# Tuning a minibinder against ribosome-binding factor A

The target is ribosome-binding factor A from Mycoplasmatota.

Target sequence: MTNDINHARKTSLLLKLIGDSFYELQDFNVTNVAINDVTLTLDGSYAKVYVTFFKDKARYLEKLQKMSPFIRSVVARNWNYKKLPELEFIIDTVEPEASRIEKILKDIKD

Starting binder: SELVELLEKELKDPKFDPGKFLNAVAKIVKKVDDPQALAEGIELLLKEKDKAKKEGDEERAFAIRAMMMDAAFELEYLLQ

Predicted structure:
Amino acid sequence: MTNDINHARKTSLLLKLIGDSFYELQDFNVTNVAINDVTLTLDGSYAKVYVTFFKDKARYLEKLQKMSPFIRSVVARNWNYKKLPELEFIIDTVEPEASRIEKILKDIKD
Amino acid sequence: SELVELLEKELKDPKFDPGKFLNAVAKIVKKVDDPQALAEGIELLLKEKDKAKKEGDEERAFAIRAMMMDAAFELEYLLQ
Repeated sequence: MTNDINHARKTSLLLKLIGDSFYELQDFNVTNVAINDVTLTLDGSYAKVYVTFFKDKARYLEKLQKMSPFIRSVVARNWNYKKLPELEFIIDTVEPEASRIEKILKDIKD
Repeated sequence: SELVELLEKELKDPKFDPGKFLNAVAKIVKKVDDPQALAEGIELLLKEKDKAKKEGDEERAFAIRAMMMDAAFELEYLLQ
């Protein structure tokens, strides 16, 4: 397998596990947050988590960033790779999901 | 599929609760290893999101979009 394929699998798993961790946060309404994308450095040491919020964006962003060590501990339960990245949460100002969903659905219809 | 049946049930619930919806559906989406079922669920969620937006129910639309994105990411992972 190529490094690009392995990196994509690692990044997809990270995204999935971070999303799962939101359900374990106290005083945190998961219906207010959605992950749009995750990028992971090639050495796996650092990840940017692009999120959007329905409301209270600054408060929720601050909460996620402060809870990063807890989120990392939850992610670690199912993380199969050697290095667990540090997480930075960023409010996403781009509208990417429609084309991403169209591409995924197109790939499966064949 | 079990996923589509669950989605239809939760989306039709007259006492729709976004937190209950996301929690119930997330448990099934995480266990689904059938790309076709995920694709069907995503298509249903997209239609229901658009319907919710047209009806002005922005909180419902956002919750449906959140689950749709989670399912899309799961499908993307399975296809790799």

Every structure and change in binding described here is predicted by computer, not measured.

## Step 1: F62L, E74D, E76D

Q: On binder helix 4, F62 nestles among target residues T31 to A34 and T52 to F54, while E74 and E76 form salt bridges with target K16 and R100. What happens when all three shrink?

A: Computed binding goes down sharply, and the starting design remains the parent. No reliable pose emerges. Leucine may underfill the ring's site, and the aspartates may fall short of their partners.

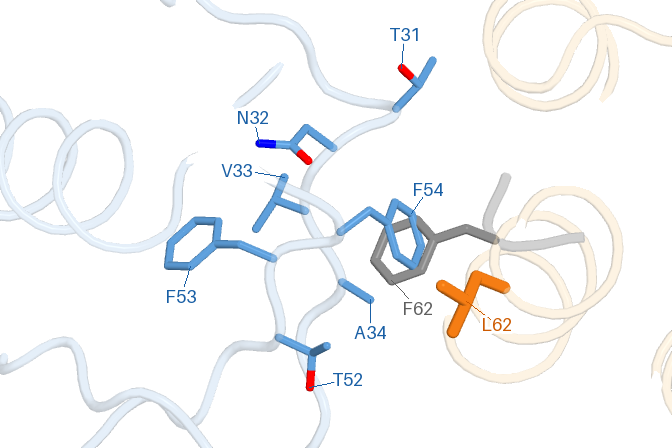
F62L, old side chain gray and new one orange, with target T31 to A34 and T52 to F54 in blue. The close-ups each come from a single predicted structure, whose polar contacts are dashed; a bond that most other predictions lack is treated as absent in the text.

## Step 2: N23Y, Y77F

Q: Binder N23, on helix 2, grazes target Y23, while Y77, on helix 4, lies against target R9, S12 and L13. What comes of adding a ring to one and taking a hydroxyl from the other?

A: Computed binding goes up greatly, making this the parent. The new tyrosine meets target Y23 and V30, and F77 rests on S12, L13 and K16. More buried nonpolar surface probably helps, though neither replacement is tested alone.

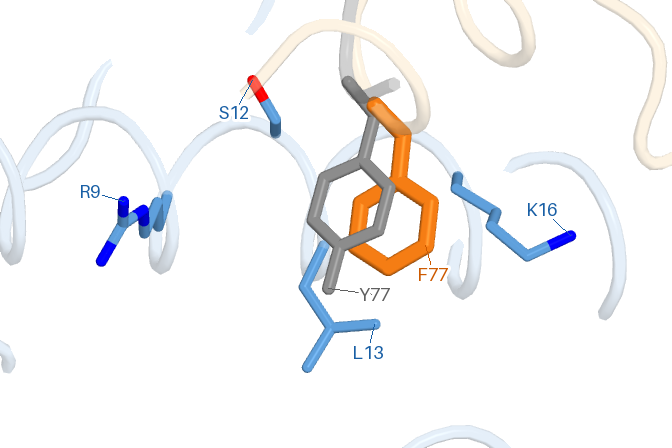
Y77F beside target R9, S12, L13 and K16.

## Step 3: A66N, A72R

Q: On helix 4, A66 only brushes target V33 and A34, and A72 brushes I101. How do larger, polar residues fare?

A: Computed binding goes down steeply, so the parent stays. N66 hydrogen-bonds to the backbone of target V33, and R72 approaches the likewise positive target R100. Burying an amide and crowding like charges are both possible costs.

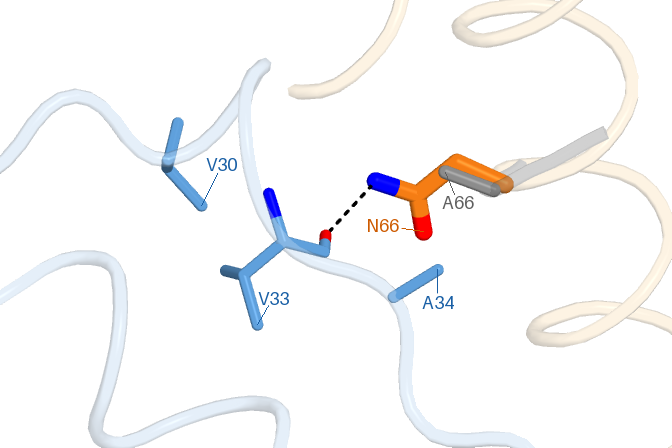
A66N near target V30, V33 and A34.

## Step 4: Q36K, R65Y, A72R

Q: Q36, on helix 3, grazes target I108. On helix 4, R65 hydrogen-bonds to target N36 and pairs with E97, while A72 skims I101. What does replacing all three do?

A: Computed binding holds about level, and the parent is kept. Y65 retains the N36 bond and lies against target A34, E95 and P96, perhaps offsetting the lost salt bridge. R72 reaches target I104 but sits near R100, and K36 stays peripheral.

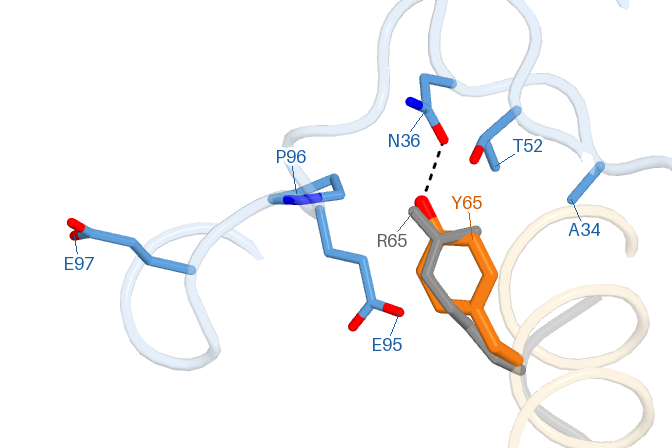
R65Y among target A34, N36, E95, P96 and E97.

## Step 5: Q36K, R65Y

Q: Suppose Q36, near target I108, and R65, bonded to target N36 and E97, change while A72 stays. What then?

A: Again computed binding hardly moves, and nothing is adopted. Y65 touches target A34 and bonds to N36, while K36 has no lasting contact. Comparison with step 4 suggests that A72R matters little here.

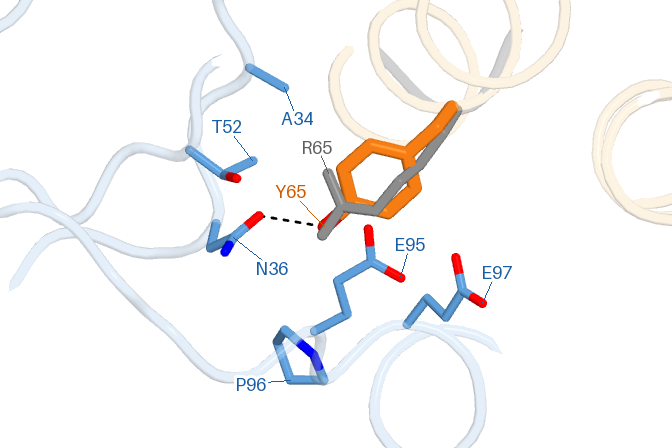
R65Y with target A34, N36, T52 and E95 to E97.

## Step 6: F62A, A66F, F73N

Q: Along helix 4, F62 fills the target site between T31 and F54, A66 brushes V33 and A34, and F73 covers L15, I35, N36 and R100. What if two rings go and another appears between them?

A: Computed binding goes down heavily, and the parent stands. A62 scarcely reaches target T31, F66 meets Y23, V30 and T31, and N73 touches L15 and K16 and bonds to R100. The new ring apparently cannot substitute for those removed.

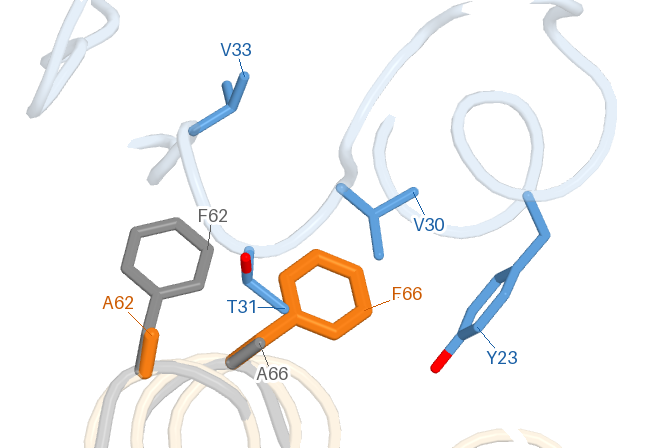
F62A and A66F near target Y23, V30, T31 and V33, with the old binder overlaid on the new pose.

## Step 7: E59D, E76K

Q: On helix 4, E59 leans on target F54, while E76 pairs with R100 and touches I104. What follows from shortening the first and reversing the second's charge?

A: The variant is dropped, as computed binding goes down sharply. D59 still meets F54, but K76 loses the salt bridge and hardly reaches I104. A positive charge facing target R100 is the likelier problem.

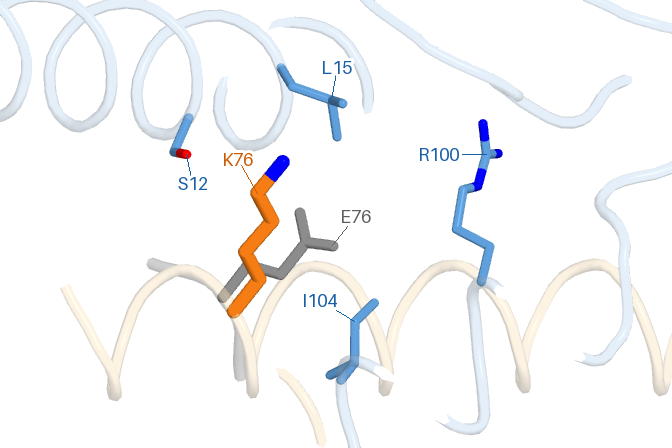
E76K with target S12, L15, R100 and I104.

## Step 8: K30E, E58I, F73L

Q: K30, on helix 2, touches target D20. On helix 4, E58 meets target F54, and F73 covers L15, I35, N36 and R100. How do an acid and two aliphatic residues compare?

A: Computed binding goes down a long way, leaving the parent in place. Without a trustworthy pose, repulsion from target D20 and loss of the binder's F73 ring are only candidate explanations.

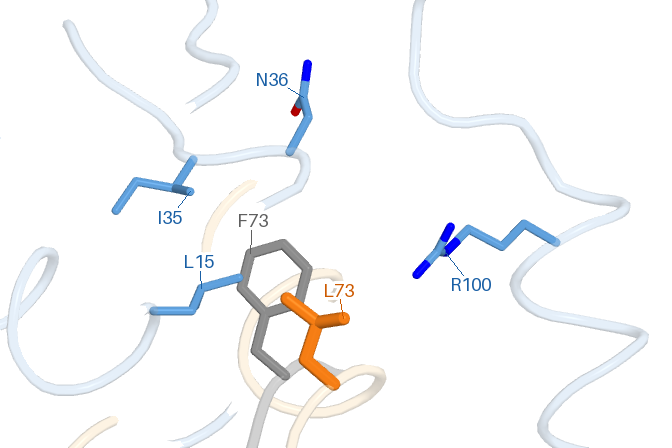
F73L beside target L15, I35, N36 and R100.

## Step 9: P35T, L75F

Q: P35, on helix 3, and L75, on helix 4, rest on I108 and I104 of the target's last helix. What do threonine and phenylalanine do there?

A: Computed binding goes down markedly, and neither is kept. T35 loses steady contact, while F75 still touches I104. Removing proline or adding bulk may shift the helices, as binder I42 also leaves target L105.

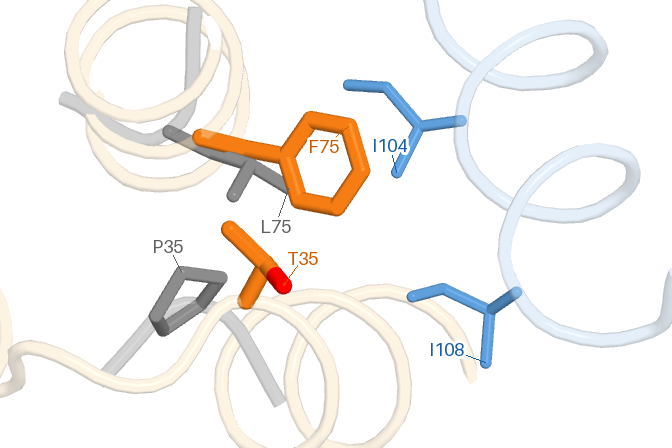
L75F and P35T with target I104 and I108.

## Step 10: F62W, F77E

Q: Binder F62 sits between target T31 and F54, and F77 lies on S12, L13 and K16. What about a bigger ring and an acid?

A: Computed binding goes down steeply, so both phenylalanines stay. W62 loses target T31 and T52, and E77 trades its packing for a salt bridge with K16. Tryptophan may fit awkwardly, and an exposed charge pair may not repay the lost nonpolar contact.

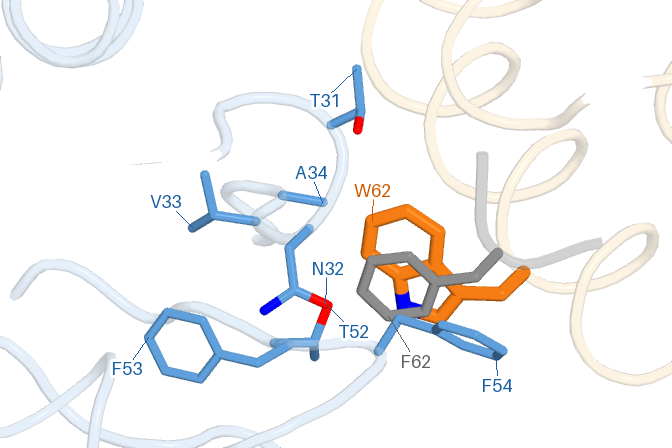
F62W among target T31 to A34 and T52 to F54.

## Step 11: K30Y, I42V, F62M

Q: Binder K30 touches target D20, I42 on helix 3 meets I101 and L105, and F62 occupies the site beside F54. How does replacing this trio turn out?

A: Computed binding goes down greatly, and the parent carries on. No dependable pose is available. Flexible methionine may mimic a flat ring poorly, and valine has less reach than isoleucine.

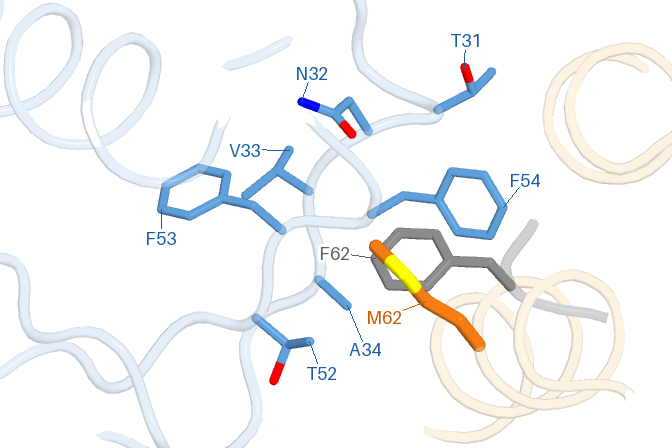
F62M with target T31 to A34 and T52 to F54.

## Step 12: R65Y, D70L, Q80N

Q: On helix 4, R65 bonds to target N36 and E97, and D70 grazes target Y23. The binder's terminal Q80 contacts A8, R9 and S12. What results from removing two charges and shortening the last side chain?

A: Computed binding goes up, and this becomes the parent. Y65 lies on target A34, E95 and P96 and bonds to N36, L70 covers target G19 and Y23, and N80 holds on to R9. Since R65Y accompanies little change in steps 4 and 5, leucine's nonpolar contact is a plausible contributor, though it is not isolated.

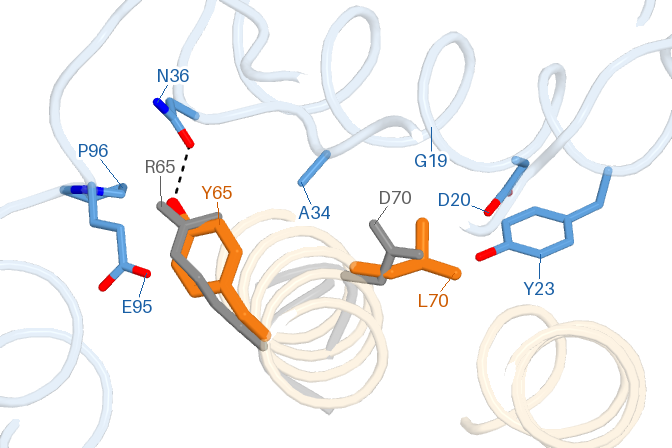
R65Y and D70L with target G19, Y23, A34, N36, E95 and P96.

## Step 13: M69Q, A72R

Q: On helix 4, M69 now rests on target N36 and P96, and A72 skims I101 and I104. How do hydrogen-bonding side chains compare?

A: Computed binding is essentially unchanged, and the parent stays. Q69 and R72 bond to the target backbone at I35 and N36 respectively, and R72 also touches R100 and I104. Shedding water and approaching the positive R100 may cancel those gains.

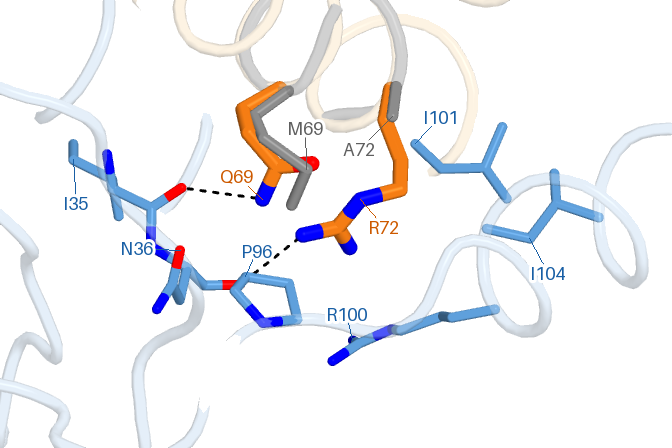
M69Q and A72R near target I35, N36, P96, R100 and I104.

## Step 14: Q36K, D50E, F73Y

Q: On helix 3, Q36 grazes target I108 and D50 has no lasting contact. Binder F73 covers L15, I35 and N36. What happens when all three change?

A: Computed binding goes down, and the variant is set aside. K36 and E50 gain no contacts, while Y73 bonds to the backbone of target I35 and N36. Burying its hydroxyl may cost more than those bonds return.

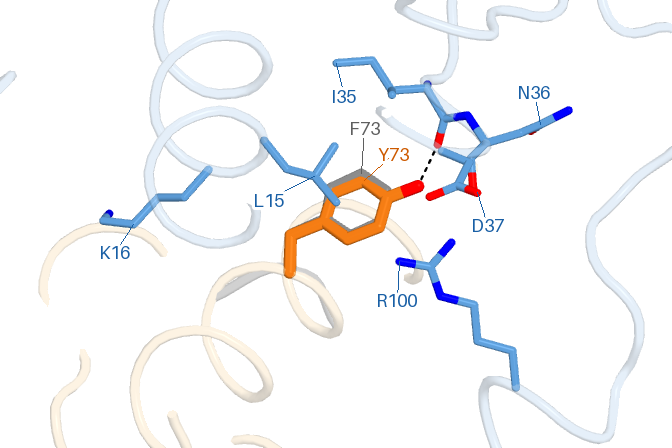
F73Y beside target L15, I35, N36 and D37.

## Step 15: Q36K, A66N

Q: Binder Q36 skims target I108, and A66 now sits against A34. What do lysine and asparagine bring?

A: Computed binding goes down sharply, so neither is retained. N66 touches target A34 and bonds to the backbone of V30 and V33, while K36 stays marginal. With Q36K tolerated in steps 4 and 5, this and step 3 suggest that position 66 has little room for an amide.

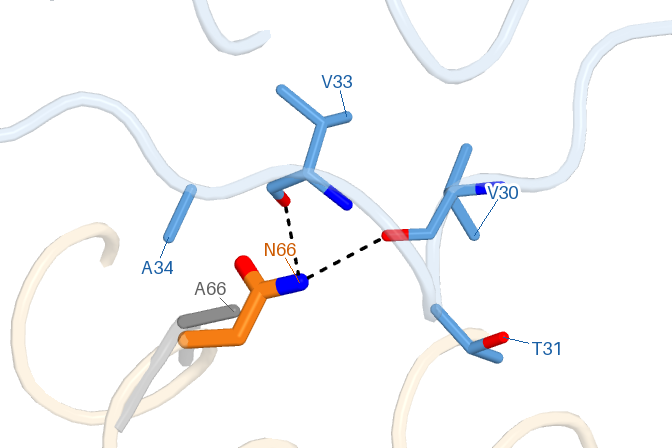
A66N with target V30, T31, V33 and A34.

## Step 16: P18E, F62S

Q: P18, on helix 2, touches target T31, at the edge of the site that binder F62 fills. What if both become polar?

A: Computed binding goes down heavily, and the parent remains. The pose is uncertain, but serine would probably leave the ring's site largely empty.

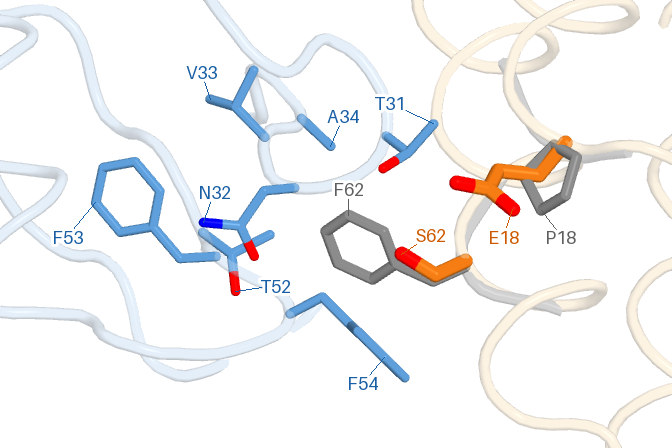
F62S and P18E overlaid on the parent's pose, with target T31 to A34 and T52 to F54.

## Step 17: A39K, E59Q

Q: A39, on helix 3, meets target I108, and E59, on helix 4, leans on F54. What does adding a positive charge and removing a negative one do?

A: Computed binding stays about the same, and the parent is retained. K39 spans target L105 and I108, while binder E43 loses L105, perhaps an even trade. Q59 still touches F54.

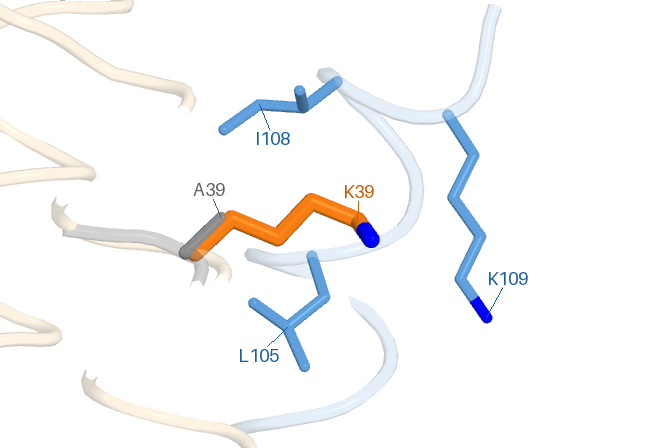
A39K beside target L105, I108 and K109.

## Step 18: F62I, F77M, L79I

Q: On helix 4, F62 lies between target T31 and F54, F77 on L13 and K16, and L79 on I108. How do other nonpolar shapes fare?

A: Computed binding goes down steeply, and the parent is kept. No reliable pose shows why, but shape seems to matter beyond hydrophobicity alone.

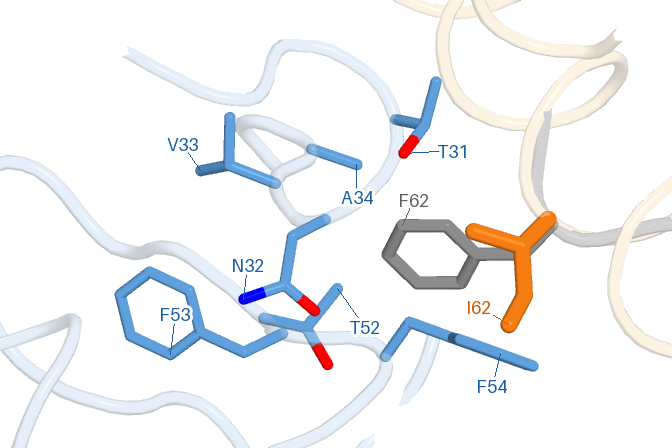
F62I overlaid on the parent's pose, with target T31 to A34 and T52 to F54.

## What the target wants

The best design comes from step 12 and carries N23Y, R65Y, D70L, Y77F and Q80N. Its computed binding is far above that of the start.

Final binder: SELVELLEKELKDPKFDPGKFLYAVAKIVKKVDDPQALAEGIELLLKEKDKAKKEGDEERAFAIYAMMMLAAFELEFLLN

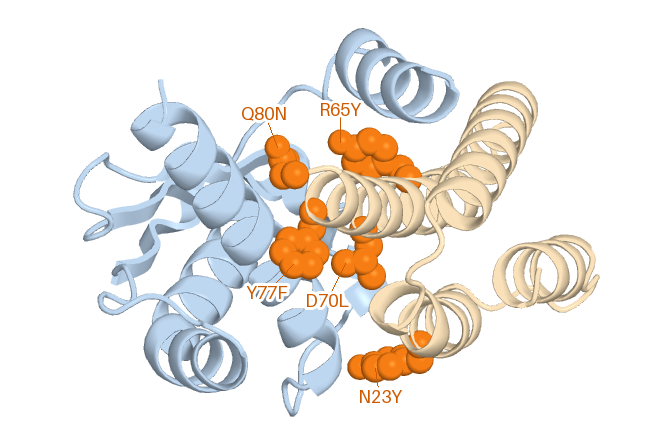
The final complex, target pale blue and binder pale orange, with side chains that differ from the start as orange spheres.

The predictions favor an aromatic face on binder helix 4: F62 between target T31 and F54, F73 over L15 and I35, and F77 against L13 and K16. Every variant lacking F62 fares far worse, although each carries other replacements too. The favored design also surrounds target Y23 with binder L22, Y23, A26 and L70, and covers target I104, L105 and I108 with binder P35, A39, I42, L75 and L79.

At the edges, it pairs binder E43, E74 and E76 with target K109, K16 and R100. Binder positions 36, 39, 65, 69 and 72 appear more forgiving. The predictions argue against asparagine at 66, a polar group at 73 and a positive charge at 76, and suggest that extra hydrogen bonds seldom make up for disturbed nonpolar packing.